The surface that this nanobody covers on its target, a Tse2 ADP-ribosyltransferase toxin domain-containing protein from Pseudomonadota, is built largely from loops, with a few residues supplied by helices and strands. It presents a mixture of nonpolar and charged side chains. All structures and effects on binding described here are inferred by computation, not observed in experiments.

Target sequence: MFPMEFYILPEELFRLGNSTSPKLANVRARDVDIIEINGIKVIIANGKGISVFDKVGINESPMTGWAWRFAPNTRPPVGLKMVQDKPHHYCISPACNMPVDKYKGLLEEMALIATRVFKKEGKFA

Starting nanobody sequence: QLQLVESGGGLVQAGGSMRLSCAASRNIEDYVMGWHRQAPGKQRELVAKIFDDDTDYADSVKGRFTISRDNTKNTVYLQMNSLKVEDTAVYYCAAKDVDTFDDYWGQGTQVTVSS

Predicted starting complex, target first:
């Protein structure tokens, strides 16, 4: 039953980025919920986060770009967890509320363990 | 629900140019935007798509058509140059959500290229 939480990647997962980066720290407004406390932007730990996909999900993705791979059994940096909210889709979520800059730093750390594997043509009908 | 409305179609002479617009009802940042076309008696085909800085084109239109987007106006464009009679079709704006993979389609705009 979804959502499911993991502190180790349960399978190989993929992120679409460009030729030099999985763009993991490119956090968009829809990726997370943010509140502001005393001028500091804080991400709410509610299972939202940066999207990654299993092999089926990456093949269904409409995006064109470079696929970056995370090996199965990879441990995310401390402070991050994996949340599977539906088949073939995971969020790299904050494990607790944290400043946006901390979350981005952890995502940059996680990006270092990804490898670029192939260029994907988008599936758009 | 994302709504897409195409405009800019019409009649143009071969060798001419035309620009199609697609206005989206909300921010398009999280969608792959594209143009498809369907000529009479043929299957609908992808013409061009764009997400972020990445573009892709059908071989039949490379070098002649350019897709672009203006996120501040929630609008996608298709600039069509060096038009040929075989470019005659109904052109559809389409969007695919990058997370849910849901598809959204416009109603289409007719482009007719006369010789």
């Amino acid at each position: 039953m979804f959502p499911m939480e993991f502190y180790i990647l349960p399978e190989e997962l993929f992120r679409l980025g460009n030729s030099t980066s999985p763009k993991l720290a490119n956090v968009r407004a829809r990726d997370v919920d943010i509140i502001e406390i005393n001028g500091i932007k804080v991400i709410i730990a509610n299972g939202k986060g940066i999207s990654v996909f299993d092999k089926v999900g990456i093949n269904e993705s409409p995006m064109t770009g470079w696929a970056w791979r995370f090996a199965p059994n990879t441990r995310p940096p401390v402070g991050l967890k994996m949340v599977q909210d539906k088949p073939h889709h995971y969020c790299i979520s904050p494990a607790c509320n944290m400043p946006v800059d901390k979350y981005k730093g952890l995502l940059e750390e996680m990006a270092l363990i990804a490898t670029r594997v192939f260029k994907k043509e988008g599936k758009f009908a | 629900q994302l709504q897409l409305v195409e405009s800019g179609g019409g009649l143009v002479q071969a060798g001419g140019s035309m620009r199609l617009s697609c206005a989206a009802s909300r921010n398009i940042e999280d969608y792959v935007m594209g143009w498809h076309r369907q000529a009479p008696g043929k299957q609908r085909e992808l013409v061009a798509k764009i997400f972020d800085d990445d573009t892709d084109y059908a071989d039949s239109v490379k070098g002649r058509f350019t897709i672009s987007r203006d996120n501040t106006k929630n609008t996608v464009y298709l600039q069509m140059n060096s038009l040929k009679v075989e470019d005659t079709a109904v052109y559809y704006c389409a969007a695919k959500d990058v997370d849910t993979f849901d598809d959204y389609w416009g109603q289409g705009t007719q482009v007719t290229v006369s010789s």

Residues are numbered sequentially along each chain, without an antibody numbering scheme. Each design is made from the running best, initially the starting nanobody, and compared with it.

The first edit, D to Y at position 97 in CDR3, is expected to hurt. The aspartate forms a salt bridge with target R30, which a neutral tyrosine cannot reproduce. The variant has no reliable modelled pose, so the lost charge pair is only a likely cause.

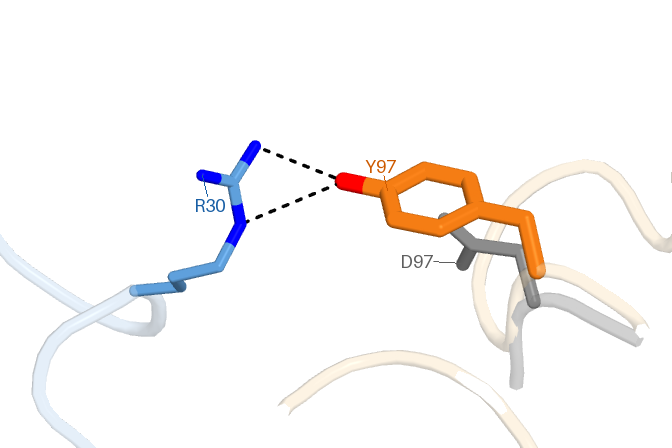
D to Y at position 97, with the old side chain in gray, the new one in orange and target R30 in blue. Here and below, any dashes link polar atoms that lie close in one sampled model; the text goes by what most predictions agree on, which may be fewer bonds.

Next door, V to F at position 98 is predicted to be harmful. Valine rests against target M63, while the phenylalanine variant cannot be placed with confidence. Both side chains are nonpolar, which points to size or shape as the difficulty.

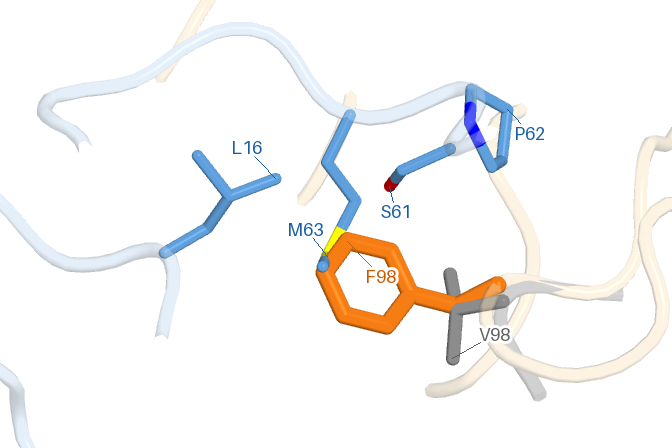
V to F at position 98, overlaid on the earlier pose, with target L16, S61, P62 and M63.

In CDR1, G to H at position 34 is expected to hurt. Glycine only grazes target F124, and the histidine complex is uncertain. A ring here may take up space that the absence of a side chain leaves open.

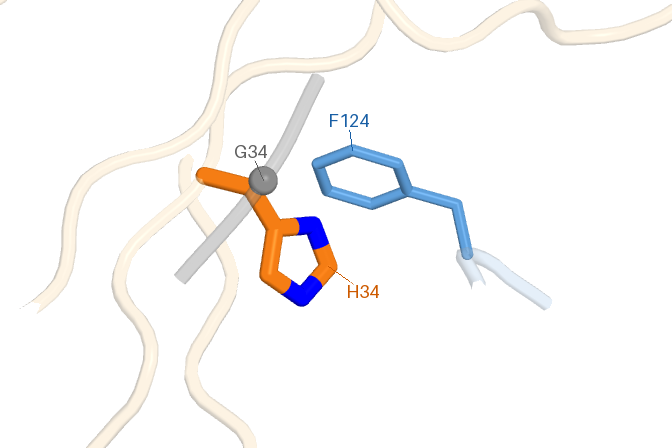
G to H at position 34, with target F124.

D to L at position 52, in CDR2, is predicted to be harmful. The edit removes a salt bridge to target K23, and no dependable pose emerges. Leucine is similar to aspartate in shape but has no charge to offer the lysine, which may account for the result.

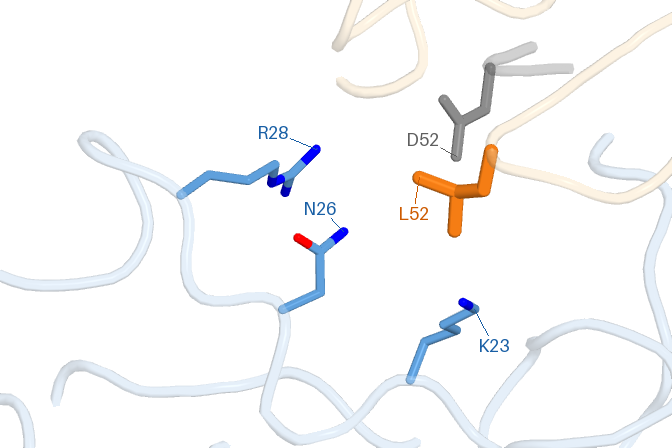
D to L at position 52, with target K23, N26 and R28.

M to V at position 33, in CDR1, is expected to help greatly. Either residue makes only glancing contact with target F124, and binder K49 loses a hydrogen bond to the backbone of target G122, so the contacts do not explain the gain. Possibly the compact, branched valine supports the loop better. This design becomes the running best.

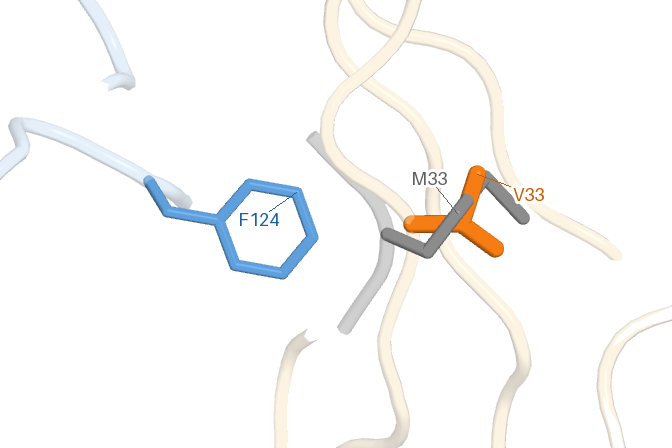
M to V at position 33, with target F124.

With V33 in place, D to E at position 103 in CDR3 is predicted to be helpful. Aspartate has no lasting contact with the target, whereas glutamate hydrogen-bonds to the backbone of target A125, presumably because its extra methylene supplies the reach. Contacts also rearrange around target R28, which trades a salt bridge with binder D99 for one with binder D52, and gains a hydrogen bond to the backbone of binder E29 and packing from binder F51. The edit is carried forward.

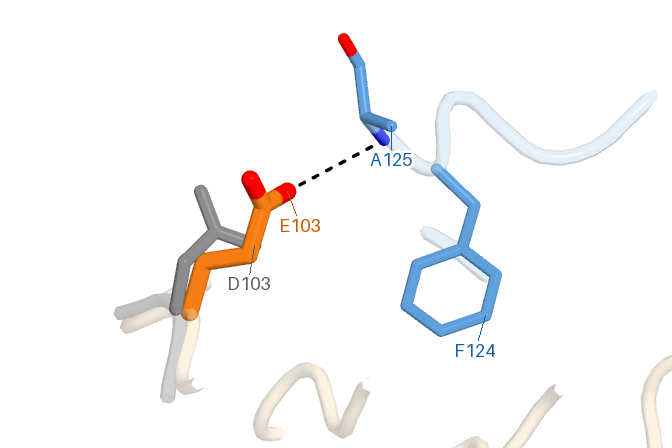
D to E at position 103, with target F124 and A125.

V to L at position 32, in CDR1, is expected to hurt badly. Valine nestles among target P62, M63 and F124, but the leucine variant finds no convincing placement. The site appears too closely fitted for a longer side chain, even a nonpolar one.

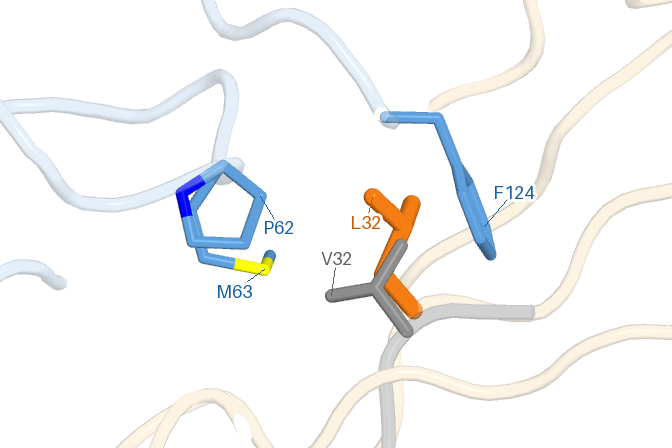
V to L at position 32, with target P62, M63 and F124.

In CDR3, F to W at position 101 is predicted to be very harmful. Phenylalanine lies against target F53, G57, E60, S61 and P62. Tryptophan keeps these except for the proline, and the rearrangement around target R28 that came with binder E103 is reversed. The larger ring probably sits differently, disturbing the interface beyond its own patch.

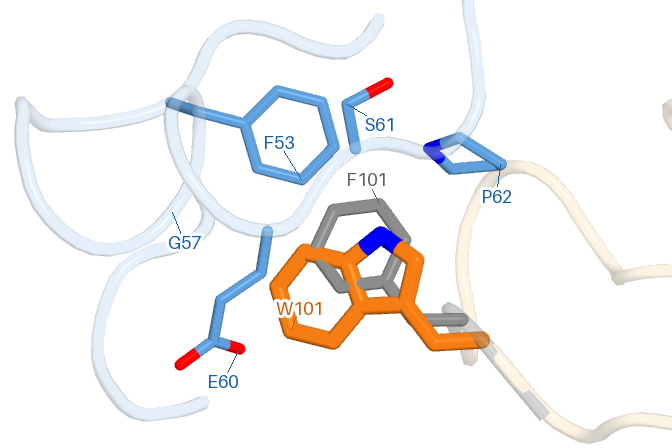
F to W at position 101, with target F53, G57, E60, S61 and P62.

T to R at position 100, also in CDR3, is expected to help. Threonine makes no consistent contact, and arginine merely brushes target K86, a residue of like charge, so its own contacts offer little explanation. Neighbouring binder D99 now packs against target S51, suggesting an indirect benefit through the loop. R100 joins V33 and E103 in the running best.

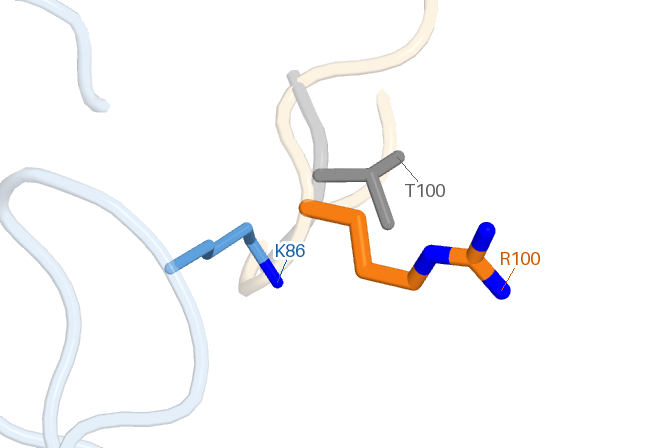
T to R at position 100, with target K86.

Tried on this new background, V to L at position 32 is again predicted to be very harmful. Valine still touches target P62, M63 and F124, and the leucine complex remains poorly defined. The edit in CDR3 apparently does nothing to loosen the fit here.

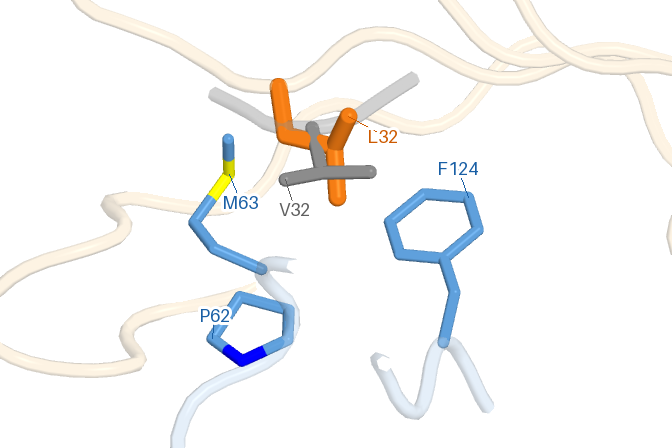
V to L at position 32 in the R100 background, with target P62, M63 and F124.

D to Y at position 99, in CDR3, is expected to hurt severely. Although close to the like charge of target D31, the aspartate forms a salt bridge with target R30 and both hydrogen-bonds to and packs against target S51. Tyrosine instead lies on target R15 and L16, hydrogen-bonding to the latter's backbone, and the nanobody shifts. Binder D30 exchanges target R30 for target K23, binder V32 leaves target M63, and binder R26 approaches the like-charged target R30. The new contacts, including a hydrogen bond from binder Y31 to that same target arginine, seem not to repay these costs.

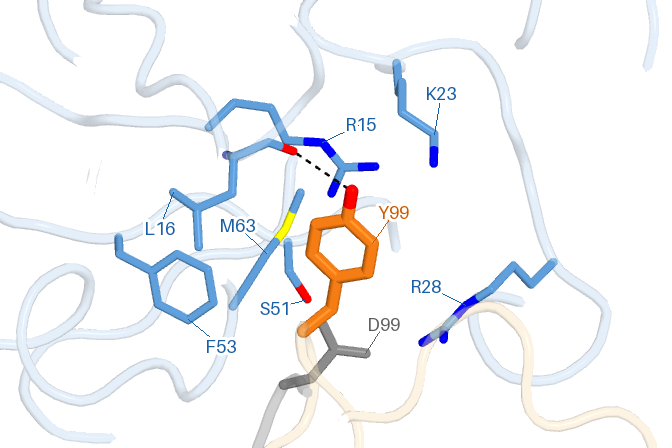
D to Y at position 99, with target residues including R15, L16, R28 and S51.

For K to F at position 96, in CDR3, the prediction is strongly harmful. Lysine does double duty, packing against target P62 and F124 while hydrogen-bonding to the backbones of target E60 and K123. Phenylalanine has no side-chain donor for those bonds, which may be why its variant lacks a trustworthy pose.

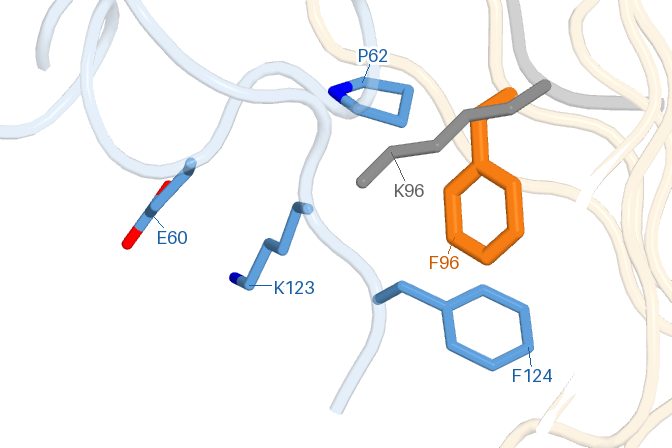
K to F at position 96, with target E60, P62, K123 and F124.

At the base of CDR3, A to E at position 95 is expected to hurt considerably. Alanine only skims target F124, and glutamate keeps no stable contact with the target. That small difference hardly explains the outcome; a larger, charged side chain may fit poorly within the nanobody itself.

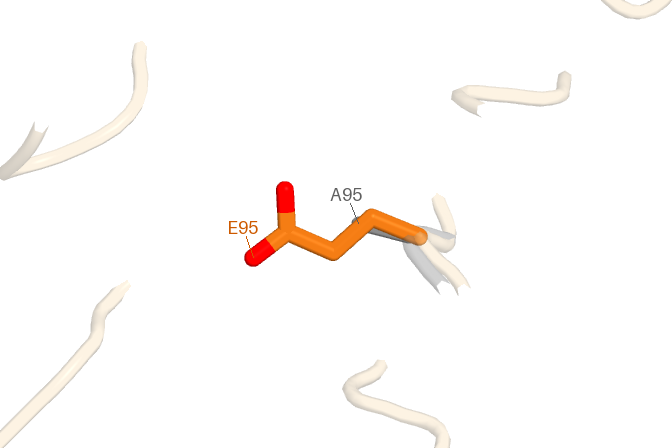
A to E at position 95, with the earlier binder overlaid on the new pose.

V to E at position 32 is predicted to be highly harmful. Glutamate still meets target M63 and adds hydrogen bonds to the side chain and backbone of target T64, but it gives up valine's packing on target P62 and F124. The binder moves, bringing its K49 against target T64 and its A58 against target F124. Meanwhile binder H36 loses that phenylalanine, and binder K96 loses its bonds to the target backbone. As with leucine, a longer side chain seems to spoil a close fit.

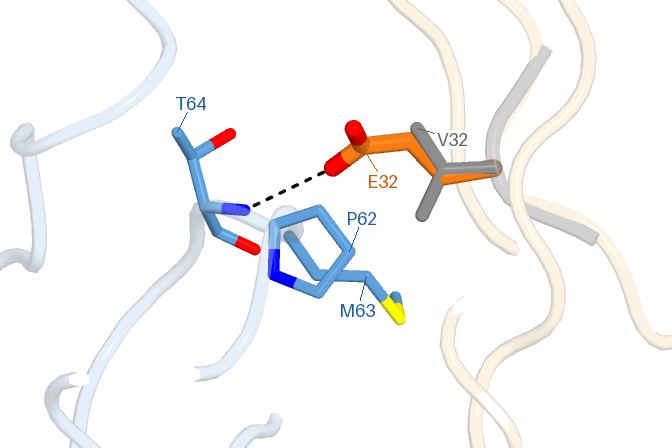
V to E at position 32, with the earlier binder overlaid on the new pose beside target P62, M63 and T64.

D to M at position 99 is expected to hurt a great deal. Methionine cannot keep the salt bridge to target R30 and is a poor hydrogen-bond partner for target S51, and the variant's placement is unresolved. Together with the tyrosine result, this suggests a need for a short, acidic side chain.

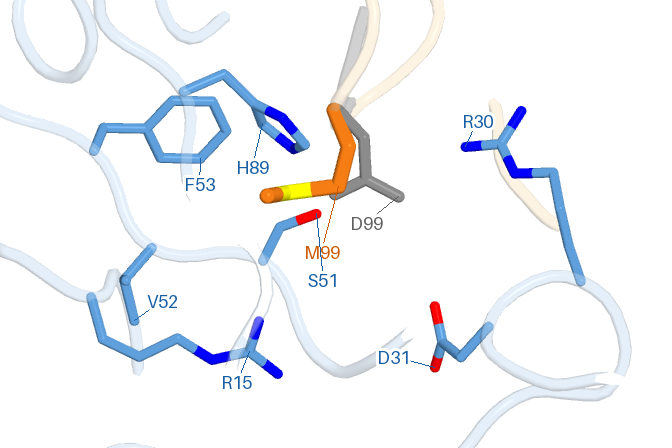
D to M at position 99, overlaid on the earlier pose, with target residues including R30, D31, S51 and F53.

Repeated on the running best, V to F at position 98 is predicted to be very harmful. Valine again lies against target M63, and phenylalanine again yields no credible complex. In both backgrounds, the ring appears too bulky for this part of CDR3.

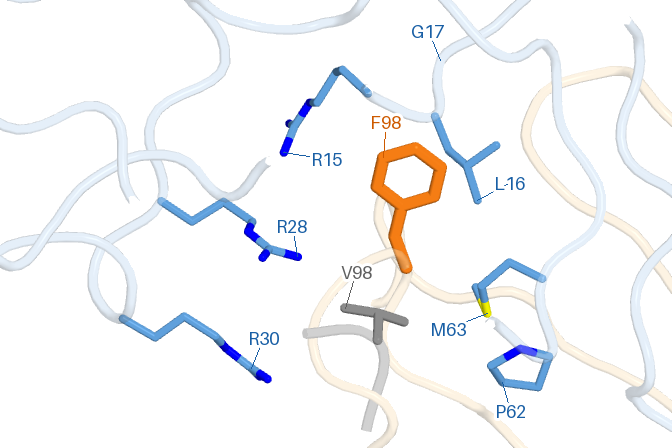
V to F at position 98, with target residues including L16, R30, P62 and M63.

The best design overall combines M to V at position 33, T to R at position 100 and D to E at position 103. It is predicted to be far better than the start, and its interface is modelled with confidence.

Final nanobody sequence: QLQLVESGGGLVQAGGSMRLSCAASRNIEDYVVGWHRQAPGKQRELVAKIFDDDTDYADSVKGRFTISRDNTKNTVYLQMNSLKVEDTAVYYCAAKDVDRFDEYWGQGTQVTVSS

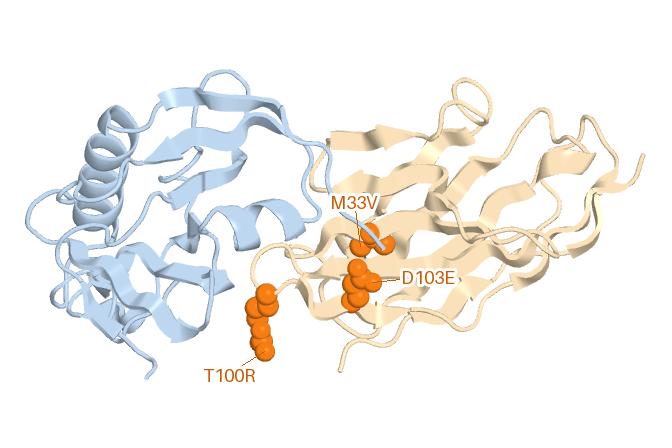
The whole final complex, with the target in pale blue, the binder in pale orange and side chains that differ from the start as orange spheres.

Against this target, the predictions favor closely fitted packing around target P62, M63 and F124. On the binder, that means valines at positions 32 and 98, phenylalanine at 101, and a lysine at 96 that both packs and bonds to the target backbone. Binder H36, L46, K49 and A94 also surround target F124, and binder F51 meets target M63, although alternatives at these positions are untested. Target R30 calls for acidic partners, supplied by binder D30, D97 and D99. Elsewhere on the binder, the predictions prefer glutamate at 103, long enough to reach target A125, along with valine at 33 and arginine at 100, whose benefits may be indirect. They disfavor extra bulk at binder positions 32, 34, 95, 98 and 101, and uncharged replacements at 52, 96, 97 and 99. Where an edit displaces the nanobody, even new hydrogen bonds are not expected to make up for the lost fit.